# Shaping a minibinder's interface with ribosome-binding factor A

A methionine on a strand of ribosome-binding factor A, from an unclassified member of the Bdellovibrionales, offers its flexible, nonpolar side chain to two helices of an 83-residue minibinder. The rest of the site combines leucines and valines with charged side chains.

Target sequence: MTVSRRVQRVEKELQHIVAKYLVRGYKGRLRGLVSVSRVESNPKLRTAKVYVSIMGSDEDRDASLESLKDHLHDIQAHVSEQLRMKYVPRISIVLDEGLHRLLRVESLLRDISLEKKSTDQNDSDEE

Starting binder: SILEEVSRAIKEFEKEFDKFVPVASDERGKKIGKQLEETFSELVKAFSIAARKGDEEKMEEVLEGFKDLLKKVKEFLLILLDQ

A model of the two together, with the target as the first chain:
């Protein structure tokens, strides 16, 4: 699907505004590595979904997502101050599907740690 | 080669992280730095074990994790330098 150039510019601006706020100024508690991966606005710029990517444990993900939703009105107020548009899109927070790749790190480490590092024992025998 | 890609990602992360440390001197920056370092360590360990097992699917998953982590450290660095 194609998105207008005006909508694309607003989406990029929102992404930068929110990402910067989460590093500086956000008062909520964030666990894990939280970043804004993209923003999707409707064509009329009335609403915008802010997709967040969280690297960390399932507990980190749940805690950070709840924090972002609890402070949504603060995020919205900051966006309204910075965007400088007559009508500012209403923000909602959505978890990014790309998180599936990141969440598997803990699972990979858990599975691997039970098997021990035995490869060094076999280095002297090639066949 | 996946091994070459991972080696390059590791070196690039170390280079970017060295830049991150001096500009991340406040509490928020230090916490982000600790989380970056911990995630990096976990990815290195996971790749090492997957590589020894010859598990190419897990090796590729870990490589994608390295790429995502590198994007995050670069993004955080830009935000911190912009301030």
């Amino acid at each position: 699907m194609t998105v207008s150039r005006r909508v694309q510019r607003v989406e990029k601006e929102l992404q930068h505004i929110v990402a910067k706020y989460l590093v500086r100024g956000y008062k909520g508690r964030l666990r894990g590595l939280v970043s804004v991966s993209r923003v999707e606005s409707n064509p009329k710029l009335r609403t915008a979904k802010v997709y967040v990517s969280i690297m960390g444990s399932d507990e980190d993900r749940d805690a950070s997502l709840e924090s972002l939703k609890d402070h949504l009105h603060d995020i919205q107020a900051h966006v309204s101050e910075q965007l400088r548009m007559k009508y500012v899109p209403r923000i909602s927070i959505v978890l990014d599907e790309g998180l599936h790749r990141l969440l598997r790190v803990e699972s990979l480490l858990r599975d691997i740690s039970l098997e021990k590092k035995s490869t060094d024992q076999n280095d002297s025998d090639e066949e | 080669s996946i091994l070459e890609e991972v080696s390059r990602a590791i070196k690039e992360f170390e280079k970017e992280f060295d830049k991150f440390v001096p500009v991340a001197s406040d509490e928020r920056g230090k916490k982000i730095g600790k989380q970056l370092e911990e995630t990096f360590s976990e990815l290195v360990k996971a790749f090492s074990i997957a590589a020894r097992k010859g598990d190419e699917e897990k090796m590729e998953e870990v490589l994608e994790g390295f790429k995502d982590l590198l994007k995050k450290v670069k993004e955080f660095l830009l935000i911190l330098l912009d301030q």

Every structure and every change in binding described here is a prediction, and none has been measured. Each design makes one or more swaps in the current lead, which is initially the starting binder.

## The patch around target Leu33 and Val23

The first design, L36D, replaces a leucine in the binder's second helix that rests against target Leu33. The swap is computed to be strongly unfavorable, and the binder can no longer be placed reliably. A carboxylate probably loses too much hydration beside a hydrocarbon side chain.

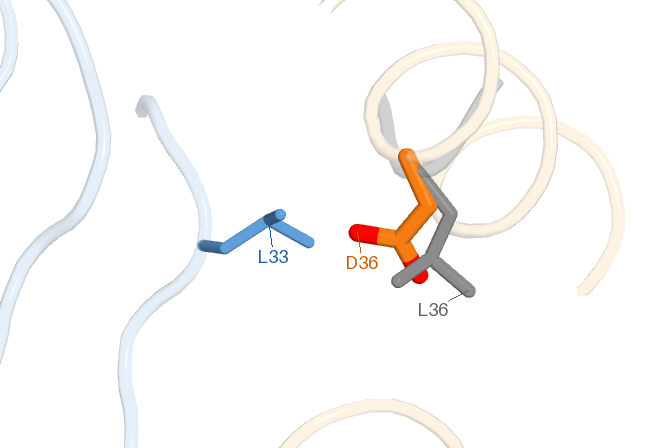
L36D laid onto the earlier pose beside target Leu33, with the old side chain gray, the new one orange and target residues blue. Throughout, dashed lines are the polar contacts of just the one model drawn; the text follows the consensus of the predictions, so the two can differ.

L36Y exchanges the same partner of target Leu33 for tyrosine. This too is computed to be strongly unfavorable. No dependable complex emerges, perhaps because the hydroxyl suits this nonpolar spot poorly or the ring fits badly among its present neighbors.

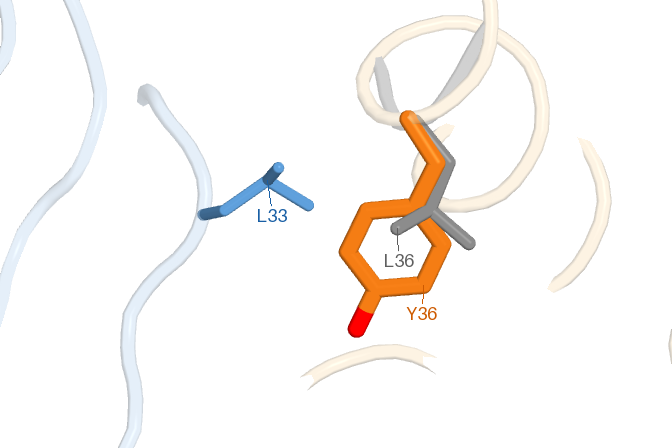
L36Y laid onto the earlier pose, with target Leu33.

The next design combines R52H, F76R and L80K. Binder Phe76 lies against target Val23 and Leu33, while binder Arg52 grazes target Thr119 and binder Leu80 grazes target Val23 and Arg24. The computed effect is strongly unfavorable, leaving the binding position uncertain. Putting arginine into a nonpolar contact is a plausible cause, although the swaps cannot be separated.

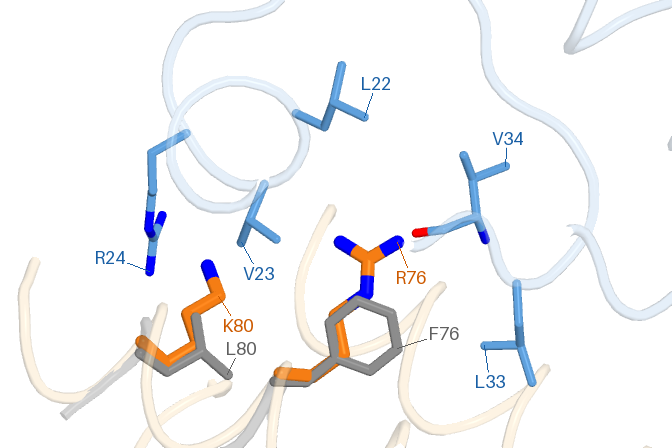
F76R and L80K laid onto the earlier pose, near target Val23, Arg24 and Leu33.

## The rim of the interface

E64K reverses the charge of binder Glu64, which has no consistent target partner. The swap is computed to be neutral and is not kept. The lysine brushes target Leu99, the binder shifts, and its Lys53 loses a salt bridge to target Glu115, apparently at little net cost.

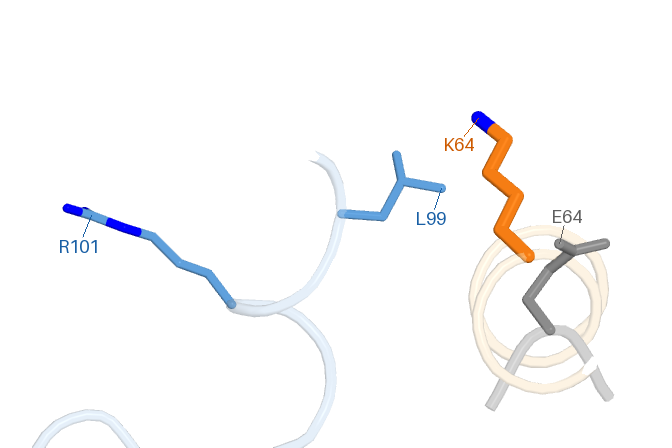
E64K with target Leu99 and Arg101.

In R52E, the binder arginine that skims target Thr119 becomes acidic. Predicted binding is essentially unchanged, so the current lead stays. The glutamate only just reaches target Lys116, probably too loosely for their opposite charges to matter.

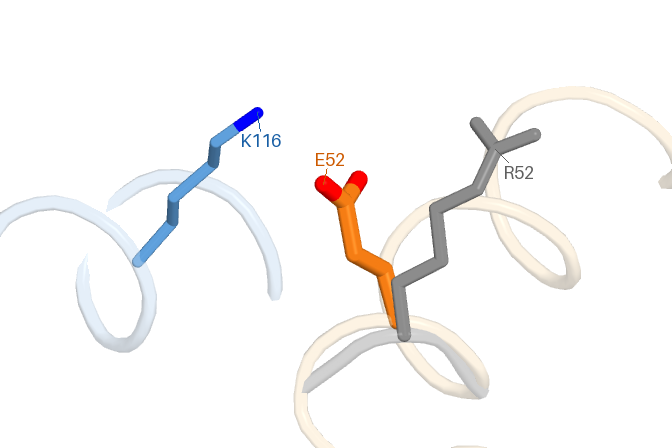
R52E near target Lys116, with the old binder laid onto the new pose.

L80I reshapes a binder side chain in light contact with target Val23 and Arg24. It is computed to be neutral and is set aside. Isoleucine makes the same glancing contacts, and the bridge from binder Lys53 again disappears without evident penalty.

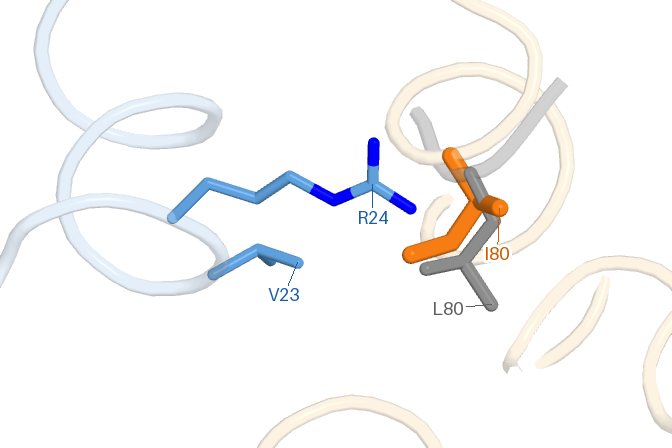
L80I with target Val23 and Arg24.

Binder Arg28 leans on target Val23, and R28Q shortens it and removes its charge. The computed result is neither favorable nor unfavorable, and arginine stays. In a shifted pose that also lacks the Lys53 bridge, glutamine grazes target Leu22 and Val23. The fuller arginine contact seems to contribute little.

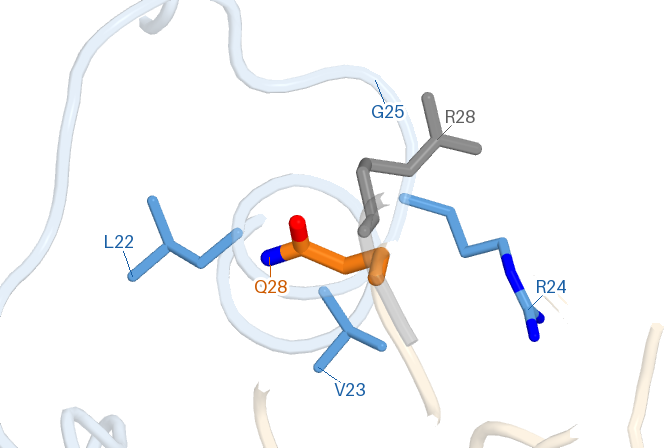
R28Q with target Leu22, Val23, Arg24 and Gly25.

## The target helix around Leu108 and the neighboring strands

K58L replaces a lysine in the binder's third helix that lies against target Leu108. The swap is computed to be favorable, and this design becomes the current lead. Leucine keeps that contact, plausibly as a better match for a nonpolar partner. The pose also shifts: binder Glu57 gains a salt bridge to target Arg104, and binder Arg28 hydrogen-bonds to the backbone of target Gly28. These gains may help offset the lost Lys53 bridge and the approach of binder Lys31 to the similarly charged target Arg29.

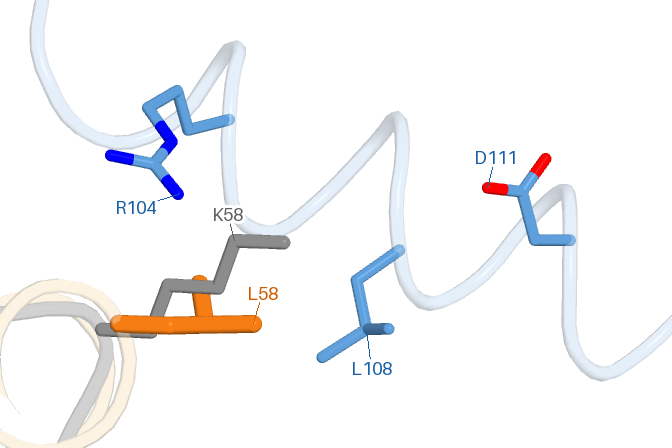
K58L with target Arg104, Leu108 and Asp111.

In this lead, binder Glu75 hydrogen-bonds to target Ser35, and E75L makes it nonpolar. The prediction is unfavorable. Leucine merely skims target Ser35 and Val36, and the bridge between binder Glu57 and target Arg104 is lost. A hydrogen bond seems to have been traded for very little packing.

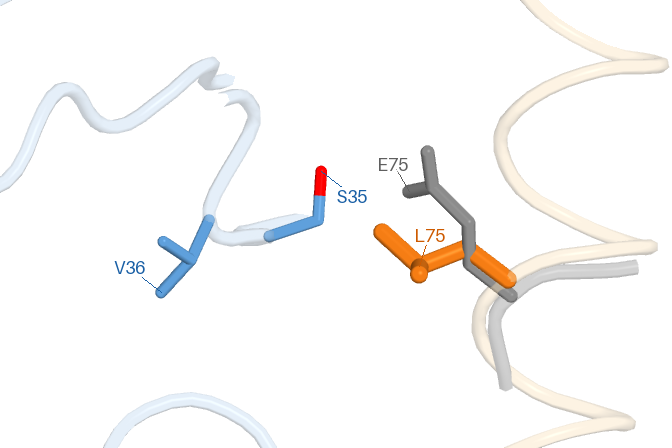
E75L with target Ser35 and Val36.

V62F enlarges the binder valine that meets target Val105. It is computed to be unfavorable. The ring reaches both Val105 and Leu108 of the target, but binder Glu57 and Glu61 lose contacts with target Arg104, and binder Glu64 loses a salt bridge to target Arg101. The added bulk probably disturbs the surrounding fit.

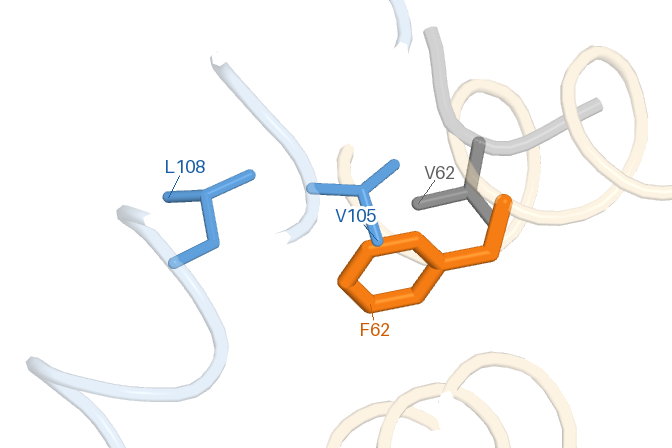
V62F with target Val105 and Leu108.

I49P puts proline where binder Ile49 touches target Ile112. The computed change is unfavorable. The contact survives, so the cause may be a poorer shape match or strain in the helix, where proline cannot donate a backbone hydrogen bond.

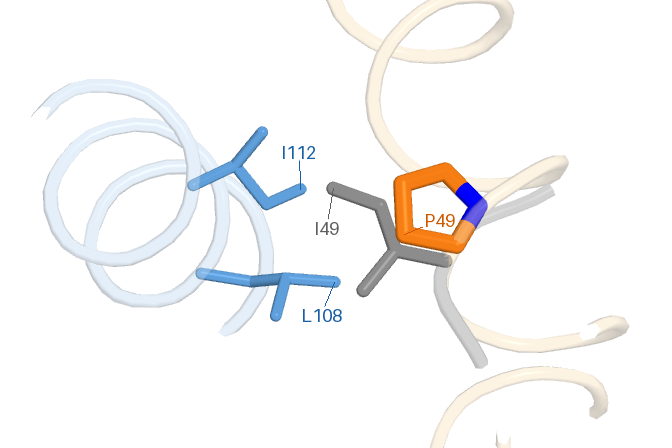
I49P with target Leu108 and Ile112.

Q35L, V62F and L69N together alter binder residues that touch target Gly32 and Leu33, target Val105, and target Met55, respectively. The combination is computed to be strongly unfavorable, with no trustworthy bound arrangement. V62F is already costly alone, and a polar asparagine beside target Met55 may add to the harm, though its share is unknown.

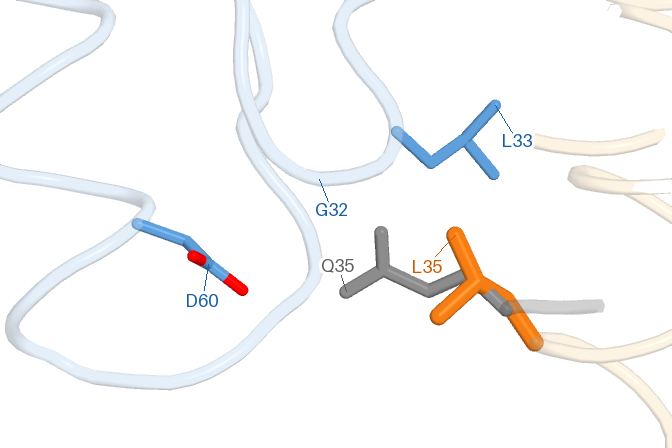
Q35L with target Gly32, Leu33 and Asp60.

Another design joins Q35E, G65A and L78K. Binder Gln35 sits against target Gly32 and Leu33, binder Gly65 scarcely reaches target Met55 and Leu102, and binder Leu78 has no regular partner. Together the swaps are computed to be unfavorable. Glutamate keeps the glutamine's contacts, alanine settles against target Leu102, and lysine stays unengaged. Binder Ile49, Glu61 and Glu64 all lose interactions, suggesting a disturbed fit that cannot be assigned to one swap.

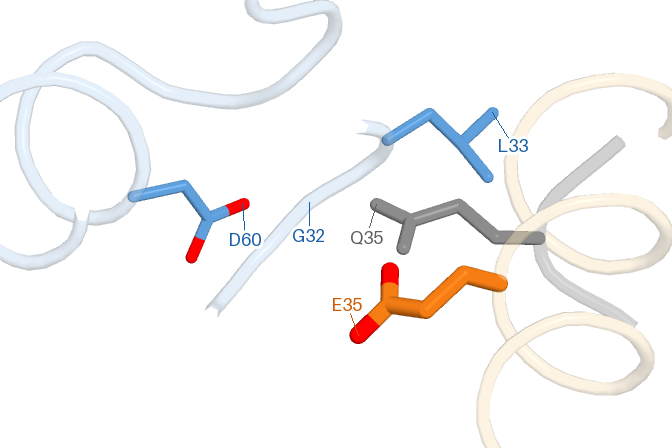
Q35E with target Gly32, Leu33 and Asp60.

I49L moves the branch in the binder side chain facing target Ile112. The swap is computed to be unfavorable. Leucine still meets Ile112, but binder Glu64, Asp68 and Glu75 lose their links to target Arg101, Leu99 and Ser35, respectively. Taken with I49P, this suggests that isoleucine's particular shape helps seat the binder.

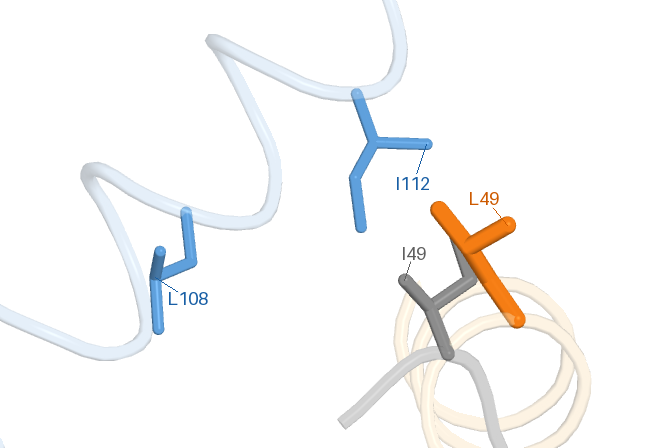
I49L with target Leu108 and Ile112.

E42K reverses the charge of a binder residue lying against target Leu109. The computed effect is favorable, and the swap joins K58L in the current lead. Lysine meets target Leu103 in a shifted pose, where binder Ile32 gains target Leu33 and binder Gln35 and Leu36 gain target Met55. Binder Arg28 gives up its hydrogen bonds to the target backbone. Better packing over the strands may explain the gain, perhaps aided by attraction to nearby target Glu106.

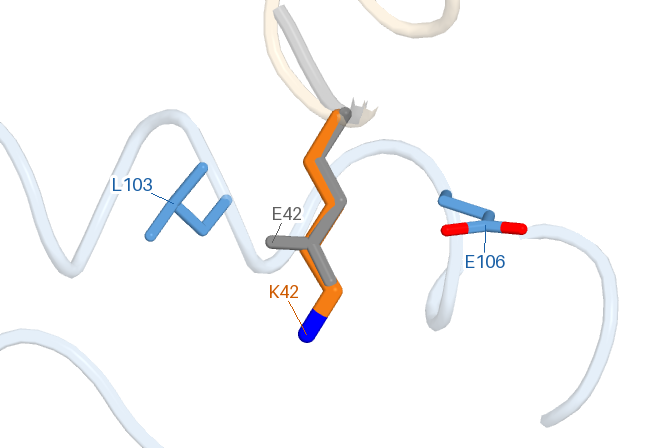
E42K near target Leu103 and Glu106, with the old binder laid onto the new pose.

## From target Met55 to the His100 loop and Val105

The next design carries K34R, L36F and K72L. Binder Lys34 has no lasting contact, and binder Leu36 touches target Leu33 and Met55. Binder Lys72 hydrogen-bonds to target Ser35 and Ser37 while lying along Ser35, Met55 and Leu99. The set is computed to be favorable, and all three swaps enter the current lead.

Binder Arg34 remains free, Phe36 rests on target Leu33, and Leu72 nestles against target Leu33, Met55 and Leu99. As the pose shifts, binder Lys42 moves from target Leu103 to Leu109, binder Ile49 gains target Leu108, and binder Asp55 bridges to target Arg104. Binder Ile32 and Gln35 lose their recently gained contacts. A more continuous nonpolar core is a likely explanation, but no single swap can be credited. Phenylalanine may be tolerated where tyrosine is not because it lacks the hydroxyl, or because its surroundings have changed.

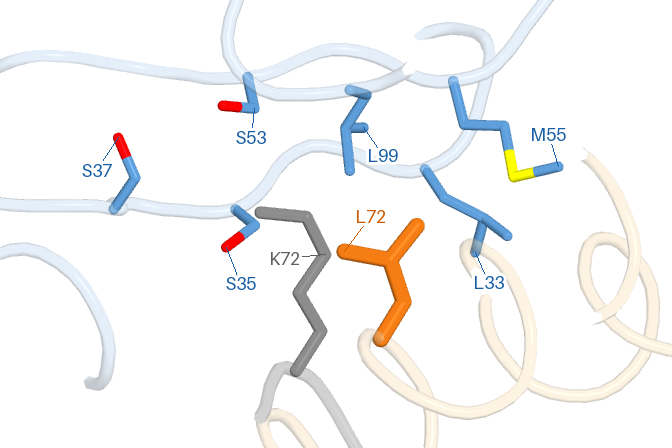
K72L with target Leu33, Ser35, Ser37, Ser53, Met55 and Leu99.

A46L enlarges a binder alanine that lightly touches target Val105 and Leu108. It is computed to be strongly unfavorable. Leucine finds no stable contact, binder Ile49 loses target Leu108, and binder Asp55 and Glu57 lose their bridges to target Arg104. A small residue here probably lets the helices approach closely.

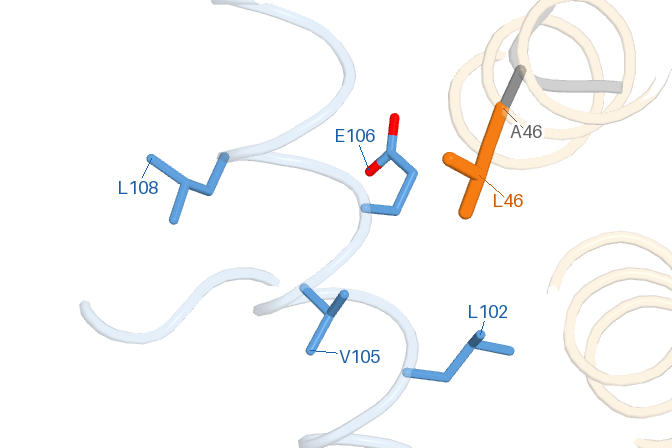
A46L with target Leu102, Val105, Glu106 and Leu108.

V62F is now made in the current lead, where the valine only grazes target Val105. The computed outcome is strongly unfavorable. The ring contacts target Leu102 and Val105, and the binder shifts so that its Thr39 and Lys42 meet target Leu103. Contacts with target Leu108 and Leu109 are lost, as is the bridge from binder Asp55 to target Arg104. Again, bulk here appears to displace a better arrangement.

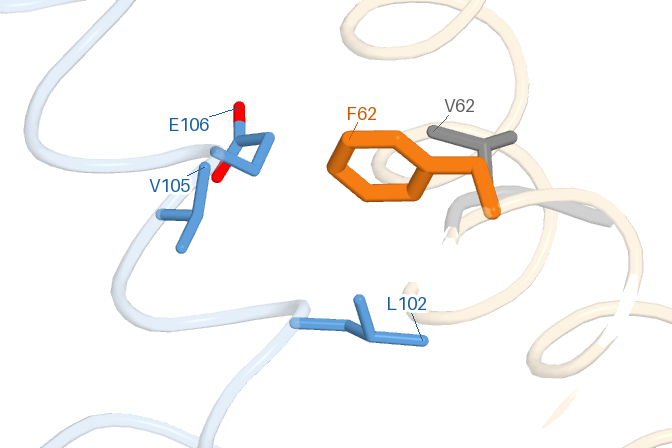
V62F near target Leu102, Val105 and Glu106, with the old binder laid onto the new pose.

D68T replaces a binder aspartate that touches target Met55, Leu99 and His100 and hydrogen-bonds to both the backbone and side chain of that histidine. The swap is computed to be unfavorable. Threonine retains Met55 and Leu99 but loses His100. Binder Lys42 gains a salt bridge to target Glu106, while binder Ile49, Asp55 and Leu58 lose contacts. The carboxylate likely anchors the target loop in a way that a hydroxyl cannot.

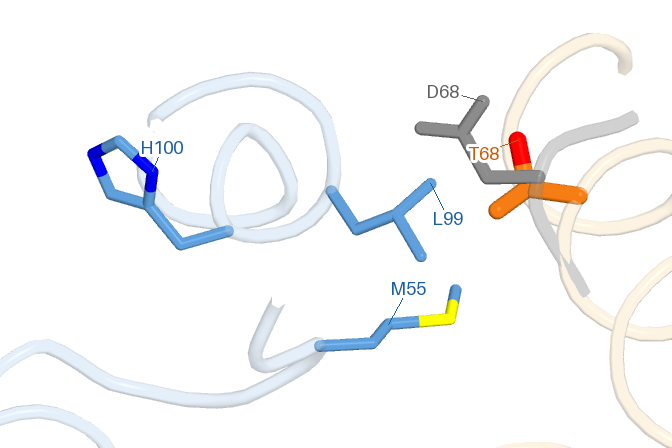
D68T with target Met55, Leu99 and His100.

## The interface as a whole

The best design carries K34R, L36F, E42K, K58L and K72L, and is computed to be far more favorable than the start, with a confidently predicted interface.

Final binder: SILEEVSRAIKEFEKEFDKFVPVASDERGKKIGRQFEETFSKLVKAFSIAARKGDEELMEEVLEGFKDLLKLVKEFLLILLDQ

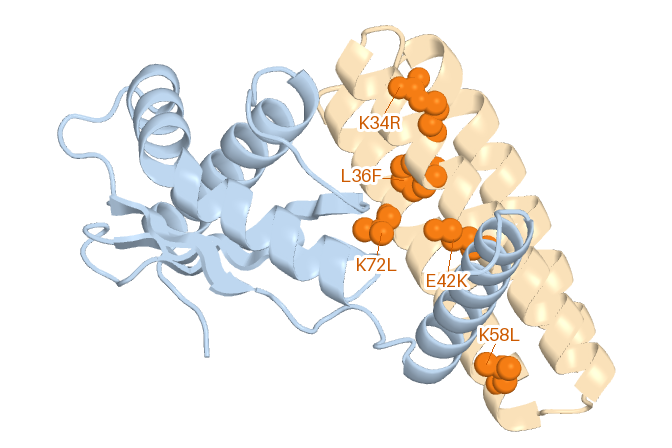
The final complex, with the target pale blue, the binder pale orange and side chains that differ from the start as orange spheres.

The predictions favor a nonpolar core over target Val23, Leu33 and Met55, supplied by binder Ile32, Phe36, Leu69, Leu72 and Phe76. Along the target helix from Arg104 to Ile112, they favor leucine at binder position 58, lysine at 42 and isoleucine at 49. Acidic side chains suit places with specific partners: binder Asp68 at target His100, binder Glu75 at target Ser35, and binder Asp55 and Glu57 at target Arg104, with binder Glu61 hydrogen-bonding to the adjacent target backbone.

They disfavor aspartate or tyrosine at binder position 36, added bulk at 46 and 62, proline or leucine at 49, and removal of the carboxylates at 68 and 75. The single swaps at rim positions 28, 52, 64 and 80 make little computed difference. Overall, the predictions favor side chains that match their local partners while leaving both binder helices closely seated on the target.